Side-chain swaps in a minibinder against a bacterial WYL domain-containing protein

Our target is a bacterial WYL domain-containing protein, with this sequence: MQRQALPPDFEETRDTTAQDLESVPDINLDAVHMLERCMAEYHIAEVDYAEPDDRPATIRIRPAFIRTSKARNLVAWGFPVGADHWIDLRLDRIRDVRDTGEVFQPRW

Our starting design is a 79-residue minibinder: GEYYEFYRVKDPKKRRAILRYLKKRRRRLSRQYLEVYQKLKSAPKSKKKERKKYKRIIYKLLIAYIDIKYYIKRLEAQQ

Modelled complex:
């Protein structure tokens, strides 16, 4: 049984840009609820994501949990399909989430 | 964080009581979140100021909810 690497401490994320506390980011709450459902059901999620340079990406991910970062961003952590490392996705950059229905076995 | 001192309690009965307290608080946050979320879903898109107010409240509730879930998970892992 292969053990997966643990994610970094919730205070260290790849995107350190601080959220403006007076200007609350616009979060697609329906997408976040779908992502949380995928986490609970152990389903692979397909995520439409805006990279930091606003380049669109579609990411298939084994989603694990949502945390706050040191920069006070809400961040989802997971293992992309085909990857051997954790990534973090800022919730305010998630444009859409689809449940693929594919079940995975969490190794965290 | 807000719950930092809870990690230092070693008495198993006190730790279980802390977990019950945190889980009760998590349920209250979830109910508050759902209430405001339903208000946002019911608000017409033309009422942009009202919708923005609810989004602010939801964001703060979401942060608090995620923090308390984390503390509960950490406390359970240390039992």

Let's begin with the site. The binder's second helix meets a target helix carrying Leu29, Asp30 and His33. Its third helix runs from the target loop around Val24 and Ile27 across strands bearing Ile66, Arg67, Thr68 and Leu74. All the structures and binding outcomes here are computed, and none has been measured. Each variant is made from, and compared with, the best design so far, which we call the parent.

1. Per the model, I58P/I63L probably impairs recognition of the target. In the parent, binder Ile58 rests on target Leu29, and binder Ile63 on target Thr68 and Leu74. The variant cannot be placed reliably. Proline lacks the backbone hydrogen a helix needs and may distort the third helix, though the leucine could also contribute. We keep the parent.

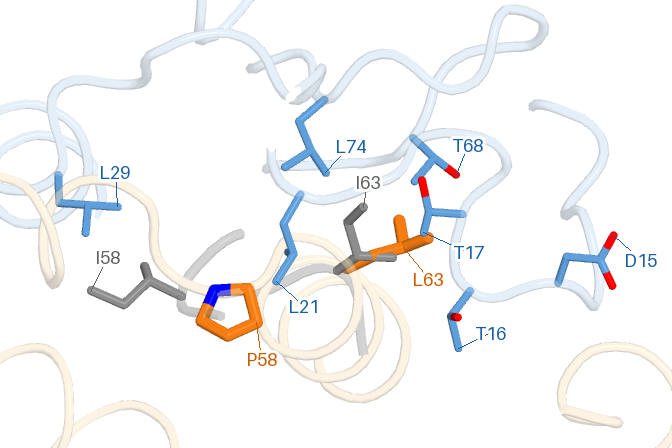
I63L and I58P, with old side chains gray, new ones orange, and target residues including Leu29, Thr68 and Leu74 blue. The close-ups each come from a single predicted structure, whose polar contacts are dashed; some don't hold up in repeat predictions, and the text doesn't count them.

2. In the Y59R/I66K variant, predicted recognition is poorer than in the parent. Binder Tyr59 lies against target Val24, Pro25, Ile27 and Leu74 and hydrogen-bonds to Gln19, while binder Ile66 touches the target's own Ile66 and Arg67. No dependable complex emerges, perhaps because both swaps bring charge onto largely nonpolar surfaces.

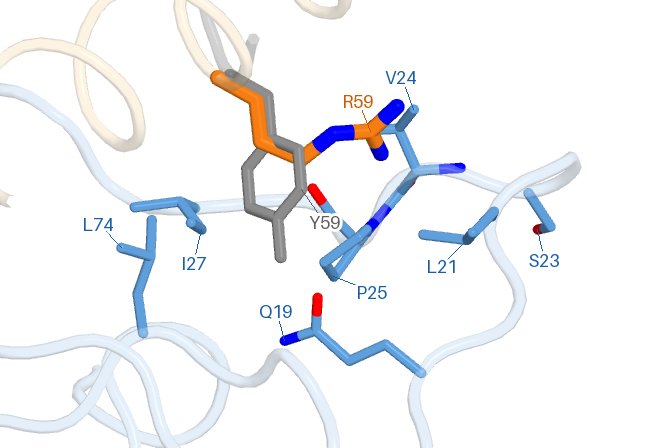
Y59R laid onto the parent's pose, near target Gln19, Val24, Pro25, Ile27 and Leu74.

3. Relative to the parent, Y59M/I63V seems to strongly disfavor complex formation in the model. Binder position 59 loses its ring and hydroxyl, and position 63 shortens. Both parent residues meet target Leu74, so thinner packing there is plausible, but the variant's placement is too uncertain to tell.

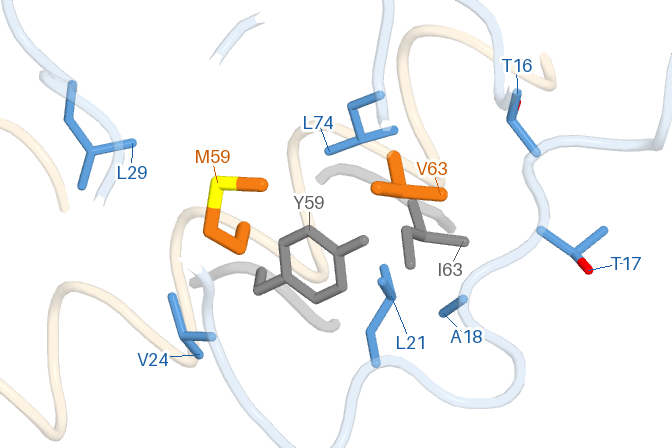
Y59M and I63V, with target Leu21, Val24, Leu29 and Leu74.

4. The K55R/I66W variant is predicted to engage the target more strongly than the parent. Binder position 55 trades a salt bridge with target Asp26 for a hydrogen bond to the Val24 backbone. Binder Trp66 still meets target Ile66, and its broad ring also reaches Glu36. Elsewhere, binder Tyr59 and Tyr65 gain hydrogen bonds to the target's Leu74 backbone and Glu36, respectively, while binder Asp67 loses its bond to target Thr68. Either swap could be responsible, and both go into the new parent.

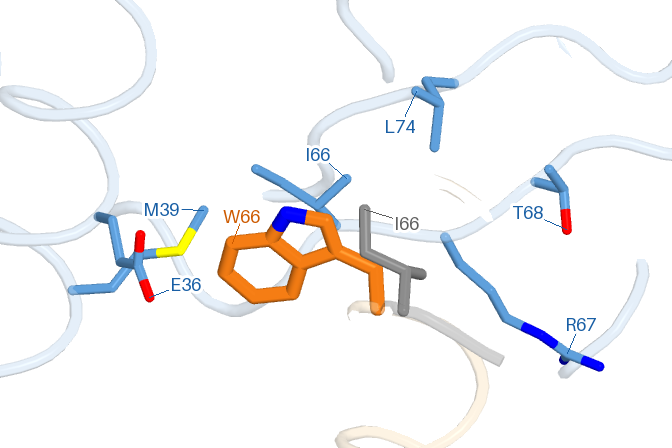
I66W, with target Glu36, Met39, Ile66 and Arg67.

5. Seemingly, the R55E/Y59A variant's predicted affinity is far lower than the parent's. Alanine removes the ring that lies against the target loop and Leu74, and the hydroxyl that bonds to the backbone of target Arg72 and Leu74. Glutamate cannot donate binder Arg55's hydrogen bond and may repel target Asp26. With no trustworthy pose, these remain inferences.

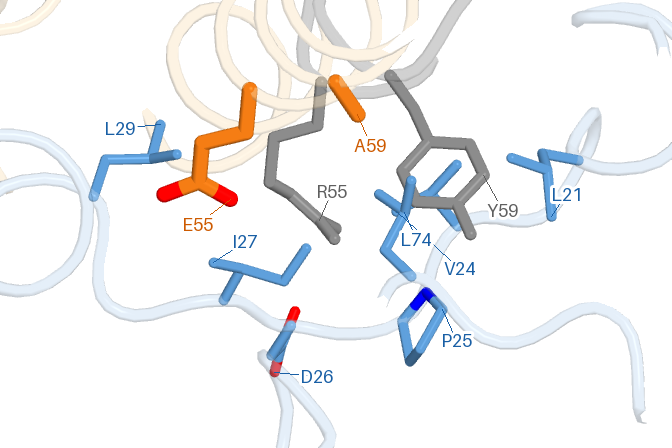
Y59A and R55E, with target Val24, Pro25, Asp26, Ile27 and Leu74.

6. Per the model, Y37F/L62V probably impairs recognition severely. Binder Tyr37 sits against target Leu29 and His33 and hydrogen-bonds to Asp30, a bond phenylalanine cannot make. Binder Leu62 touches target Leu74, and valine is shorter and less comfortable in a helix. The variant finds no convincing placement, and either loss might explain that.

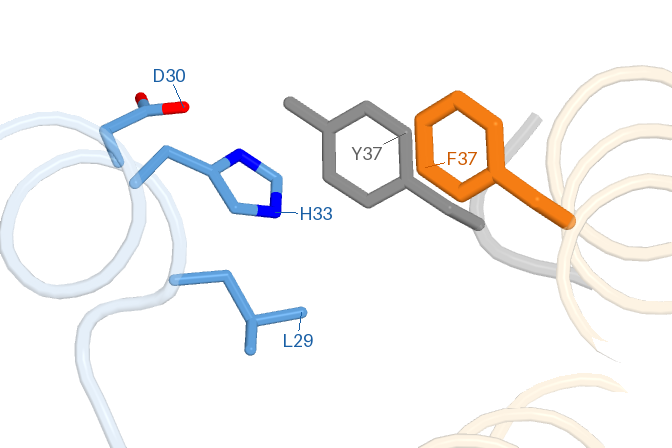
Y37F, with target Leu29, Asp30 and His33.

7. In the G1S/Y65K variant, predicted recognition is greatly improved over the parent. Binder position 1 makes no lasting target contact either way. At position 65, a hydrogen bond to target Glu36 becomes a salt bridge, while binder Lys69 loses its own bridge there. Binder Trp66 adds a hydrogen bond to that glutamate and contact with target Phe65, and binder Tyr70 bonds to the target's Pro7 backbone. A well-placed positive charge is the likelier explanation, although neither swap is tested alone. Both are carried forward.

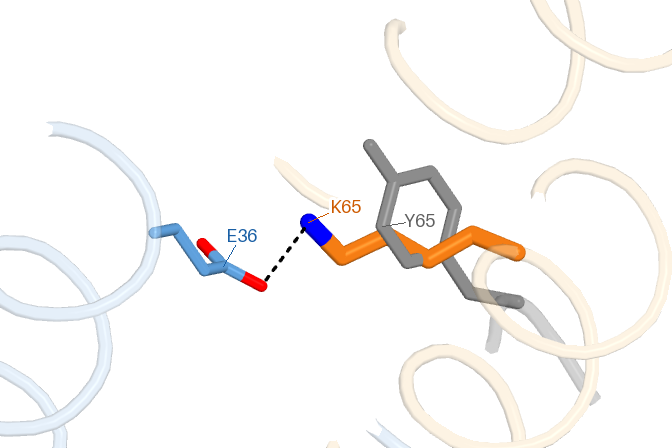
Y65K, with target Glu36.

8. Relative to this new parent, Y4R/W66V seems to leave modelled complex formation about unchanged. Binder position 4, previously without a stable contact, now forms salt bridges with target Asp9 and Glu11. Binder Val66 keeps target Ile66 but gives up Glu36, Met39 and Phe65. Meanwhile, binder Lys69 regains target Glu36, and binder Lys73 bonds to the target's Ala64 backbone. Gains may offset losses, and the parent stays.

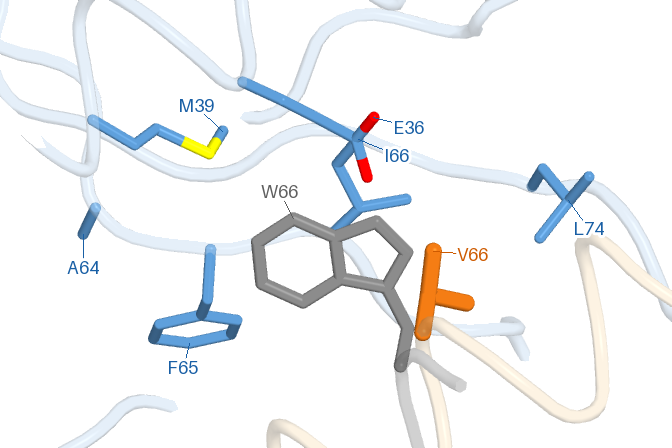
W66V, with target Glu36, Met39, Phe65 and Ile66.

9. The K65R/R74V variant is expected to engage the target about as strongly as the parent. Binder Arg65 preserves the salt bridge to target Glu36, suggesting that either positive side chain serves. Binder Val74 still touches target Leu6 but cannot pair with Asp9, and binder Lys73 picks up target Phe65. Neither swap is kept.

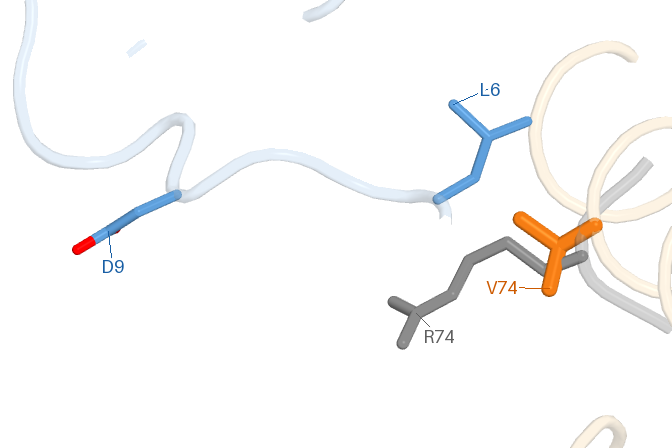
R74V, with target Leu6 and Asp9.

10. Seemingly, the Y71W/K73L variant's computed affinity is about the same as the parent's. Binder position 71 loses its hydrogen bond to target Asp9. Binder Leu73 settles against target Phe65 and Trp108, where lysine only grazes Tyr42 and Trp108. The nonpolar contact may compensate, but we keep the parent.

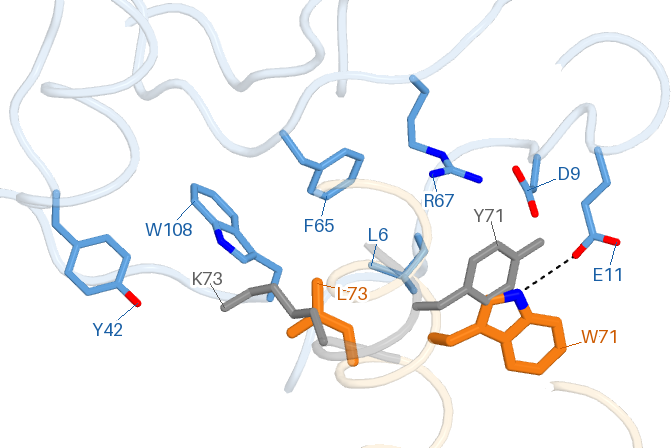
K73L and Y71W, with target Asp9, Tyr42, Phe65 and Trp108.

11. Per the model, L62P/Y70L probably impairs recognition a great deal. Proline enters the third helix just where binder Leu62 meets target Leu74. Leucine replaces binder Tyr70, which spans target Leu6, Phe65 and Arg67 and bonds to the Pro7 backbone. A distorted helix, the missing ring or both could explain why no reliable complex appears.

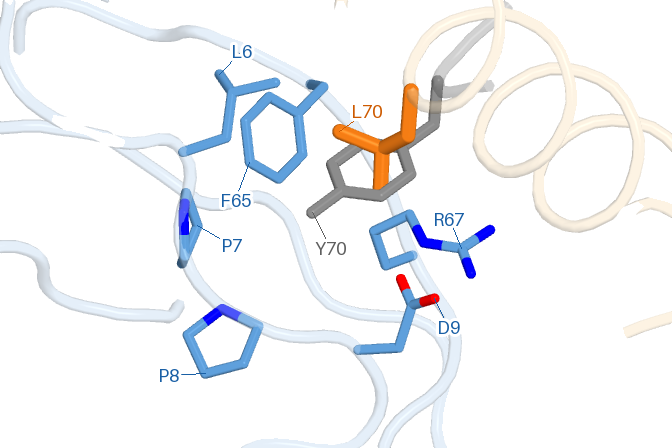
Y70L laid onto the parent's pose, near target Leu6, Pro7, Phe65 and Arg67.

12. In the I63L/W66V variant, predicted recognition is poorer than in the parent. Binder Leu63 keeps target Leu74 but loses Thr68, and binder Val66 again touches only target Ile66. Because W66V is tolerated in variant 8, suspicion falls on position 63, where isoleucine's branching may fit better, though the different companion swaps leave this open.

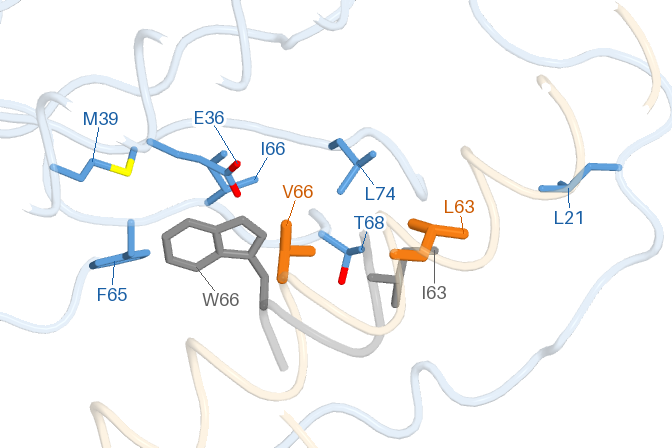
W66V and I63L, with target Glu36, Ile66, Thr68 and Leu74.

13. Relative to the parent, I58H/Y59L seems to leave predicted complex formation largely unaffected. Binder His58 keeps target Leu29 and adds a hydrogen bond to His33. Binder Leu59 holds target Pro25 and Leu74 but loses the tyrosine's other contacts. The pose shifts, bringing binder Tyr33 to target Glu36 and binder Leu40 to target Leu29, which may compensate. Tyrosine is thus replaceable in this pairing, but the parent stays.

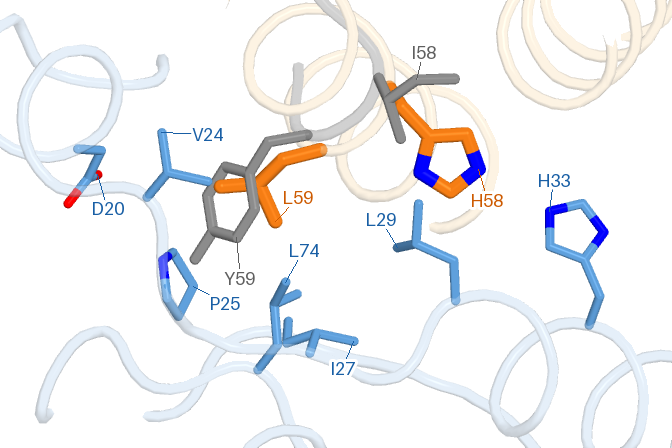
Y59L and I58H, with target Pro25, Leu29, His33 and Leu74.

14. The R55K/W66V variant is predicted to engage the target about as strongly as the parent. Either residue at binder position 55 only brushes the target loop. Valine sheds most of the tryptophan's contacts, while binder Lys69 and Lys73 again reach target Glu36 and Ala64. With binder Lys65 present, the large ring appears dispensable. Neither swap goes forward.

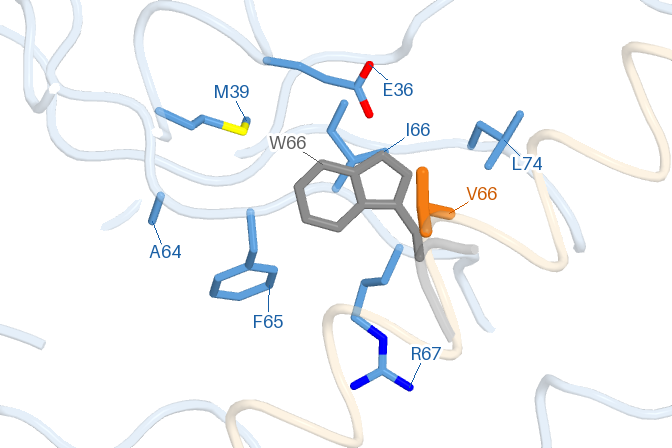
W66V, with target Glu36, Met39, Ala64 and Ile66.

15. Seemingly, the Y59H/L62N variant's modelled affinity is far below the parent's. Binder Tyr59 and Leu62 both cover target Leu74, and their replacements are smaller and more polar. That probably suits this greasy patch poorly, although there is no credible pose in which to check.

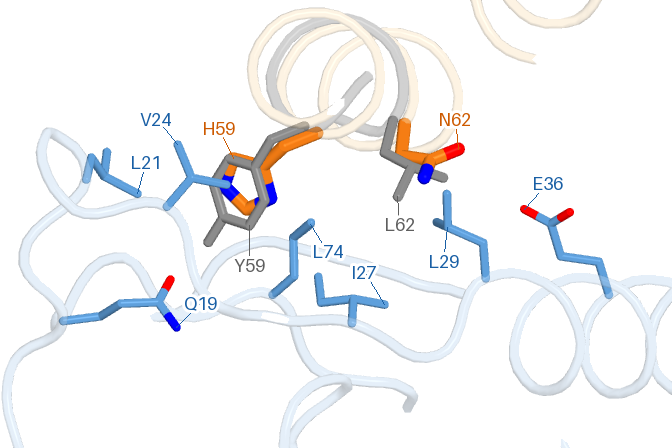
Y59H and L62N laid onto the parent's pose, near target Val24, Ile27 and Leu74.

16. Per the model, W66V/Y70E probably impairs recognition. Binder Glu70 merely skims target Arg67, giving up the tyrosine's contacts with target Leu6, Pro7 and Phe65. The binder shifts, its Val66 now meeting target Ile66, Arg67 and Leu74, and its Lys65 losing target Glu36. Since W66V is tolerated in some other pairings, losing the tyrosine, or both rings together, is the likely cost.

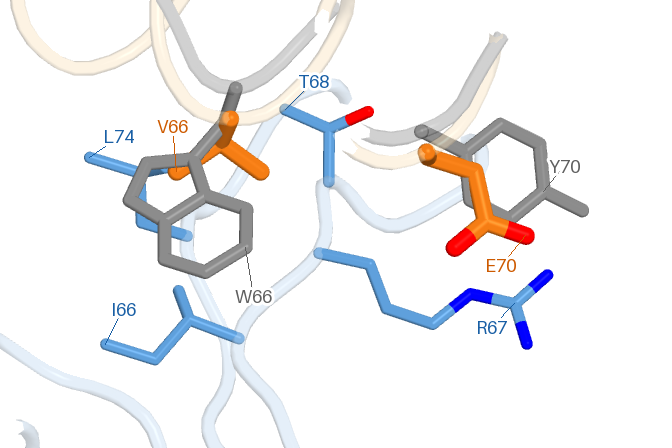
W66V and Y70E, with the parent laid onto the new pose, near target Ile66, Arg67, Thr68 and Leu74.

17. In the R56K/W66V variant, predicted recognition is roughly equal to the parent's. Binder Lys56 leans on target Val24 as arginine does, presumably through a similar hydrocarbon stem. Binder Val66 retains only target Ile66. The pose shifts, binder Tyr70 gains target Phe10, and binder Lys69 and Lys73 again make contacts that may compensate. The parent stays.

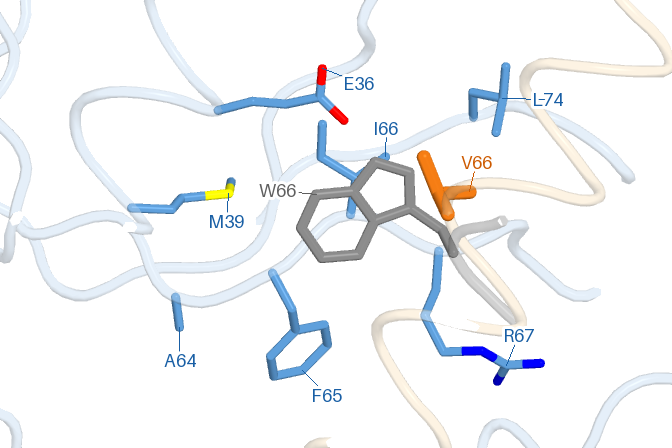
W66V, with target Glu36, Ala64, Phe65 and Ile66.

18. Relative to the parent, R55L/I63V seems to sharply disfavor modelled complex formation. Binder Leu55 gains packing against target Val24 and Ile27, but binder Val63 scarcely reaches target Thr68 and Leu74. Loosening at position 63 would fit the earlier results, though removing a positive charge near target Asp26 may also matter.

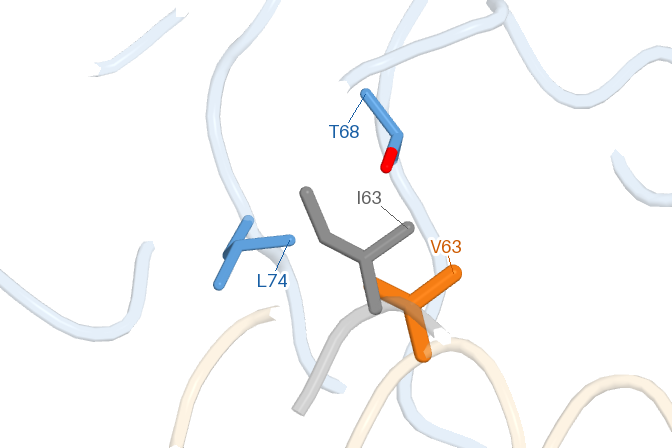
I63V, with target Thr68 and Leu74.

19. The I63D/R74Q variant is predicted to engage the target far less strongly than the parent. Binder Asp63 hydrogen-bonds to target Thr68 but sets a charge against Leu74, where shedding water probably costs more than the bond repays. Binder Gln74 loses the arginine's contact with target Leu6 and its salt bridge to Asp9. Neither swap is kept.

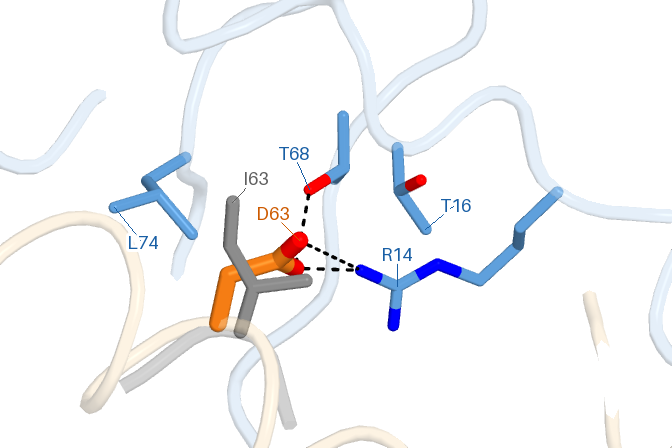
I63D, with target Arg14, Thr16, Thr68 and Leu74.

The best design overall is variant 7, carrying G1S/K55R/Y65K/I66W. It is predicted to bind far better than the start, and its interface is confidently modelled.

Here is its sequence: SEYYEFYRVKDPKKRRAILRYLKKRRRRLSRQYLEVYQKLKSAPKSKKKERKKYRRIIYKLLIAKWDIKYYIKRLEAQQ

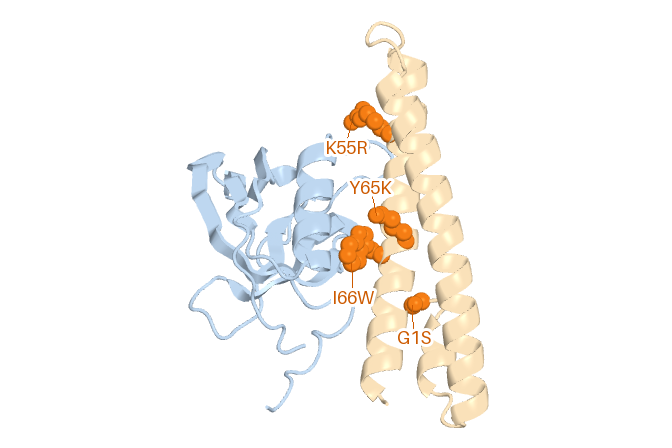
The whole final complex, with the target pale blue, the binder pale orange and the G1S/K55R/Y65K/I66W side chains as orange spheres.

So what does this target want? The predictions favor an unbroken third helix that covers target Leu74 with hydrophobic side chains at binder positions 59, 62 and 63. They favor leucine at 62 and isoleucine at 63, since every variant changing either fares worse, though always alongside another swap. Position 59 suits tyrosine, with leucine tolerated beside binder His58.

Around that core, they favor lysine or arginine at binder position 65, facing target Glu36, and tyrosines at 37 and 70, which combine packing with hydrogen bonds. Position 66 takes a hydrophobic residue, either tryptophan or, in several pairings, valine. Binder positions 56, 71, 73 and 74 look more forgiving. The predictions argue against proline in the third helix, charged or strongly polar side chains in the nonpolar core, and even modest changes of shape at position 63.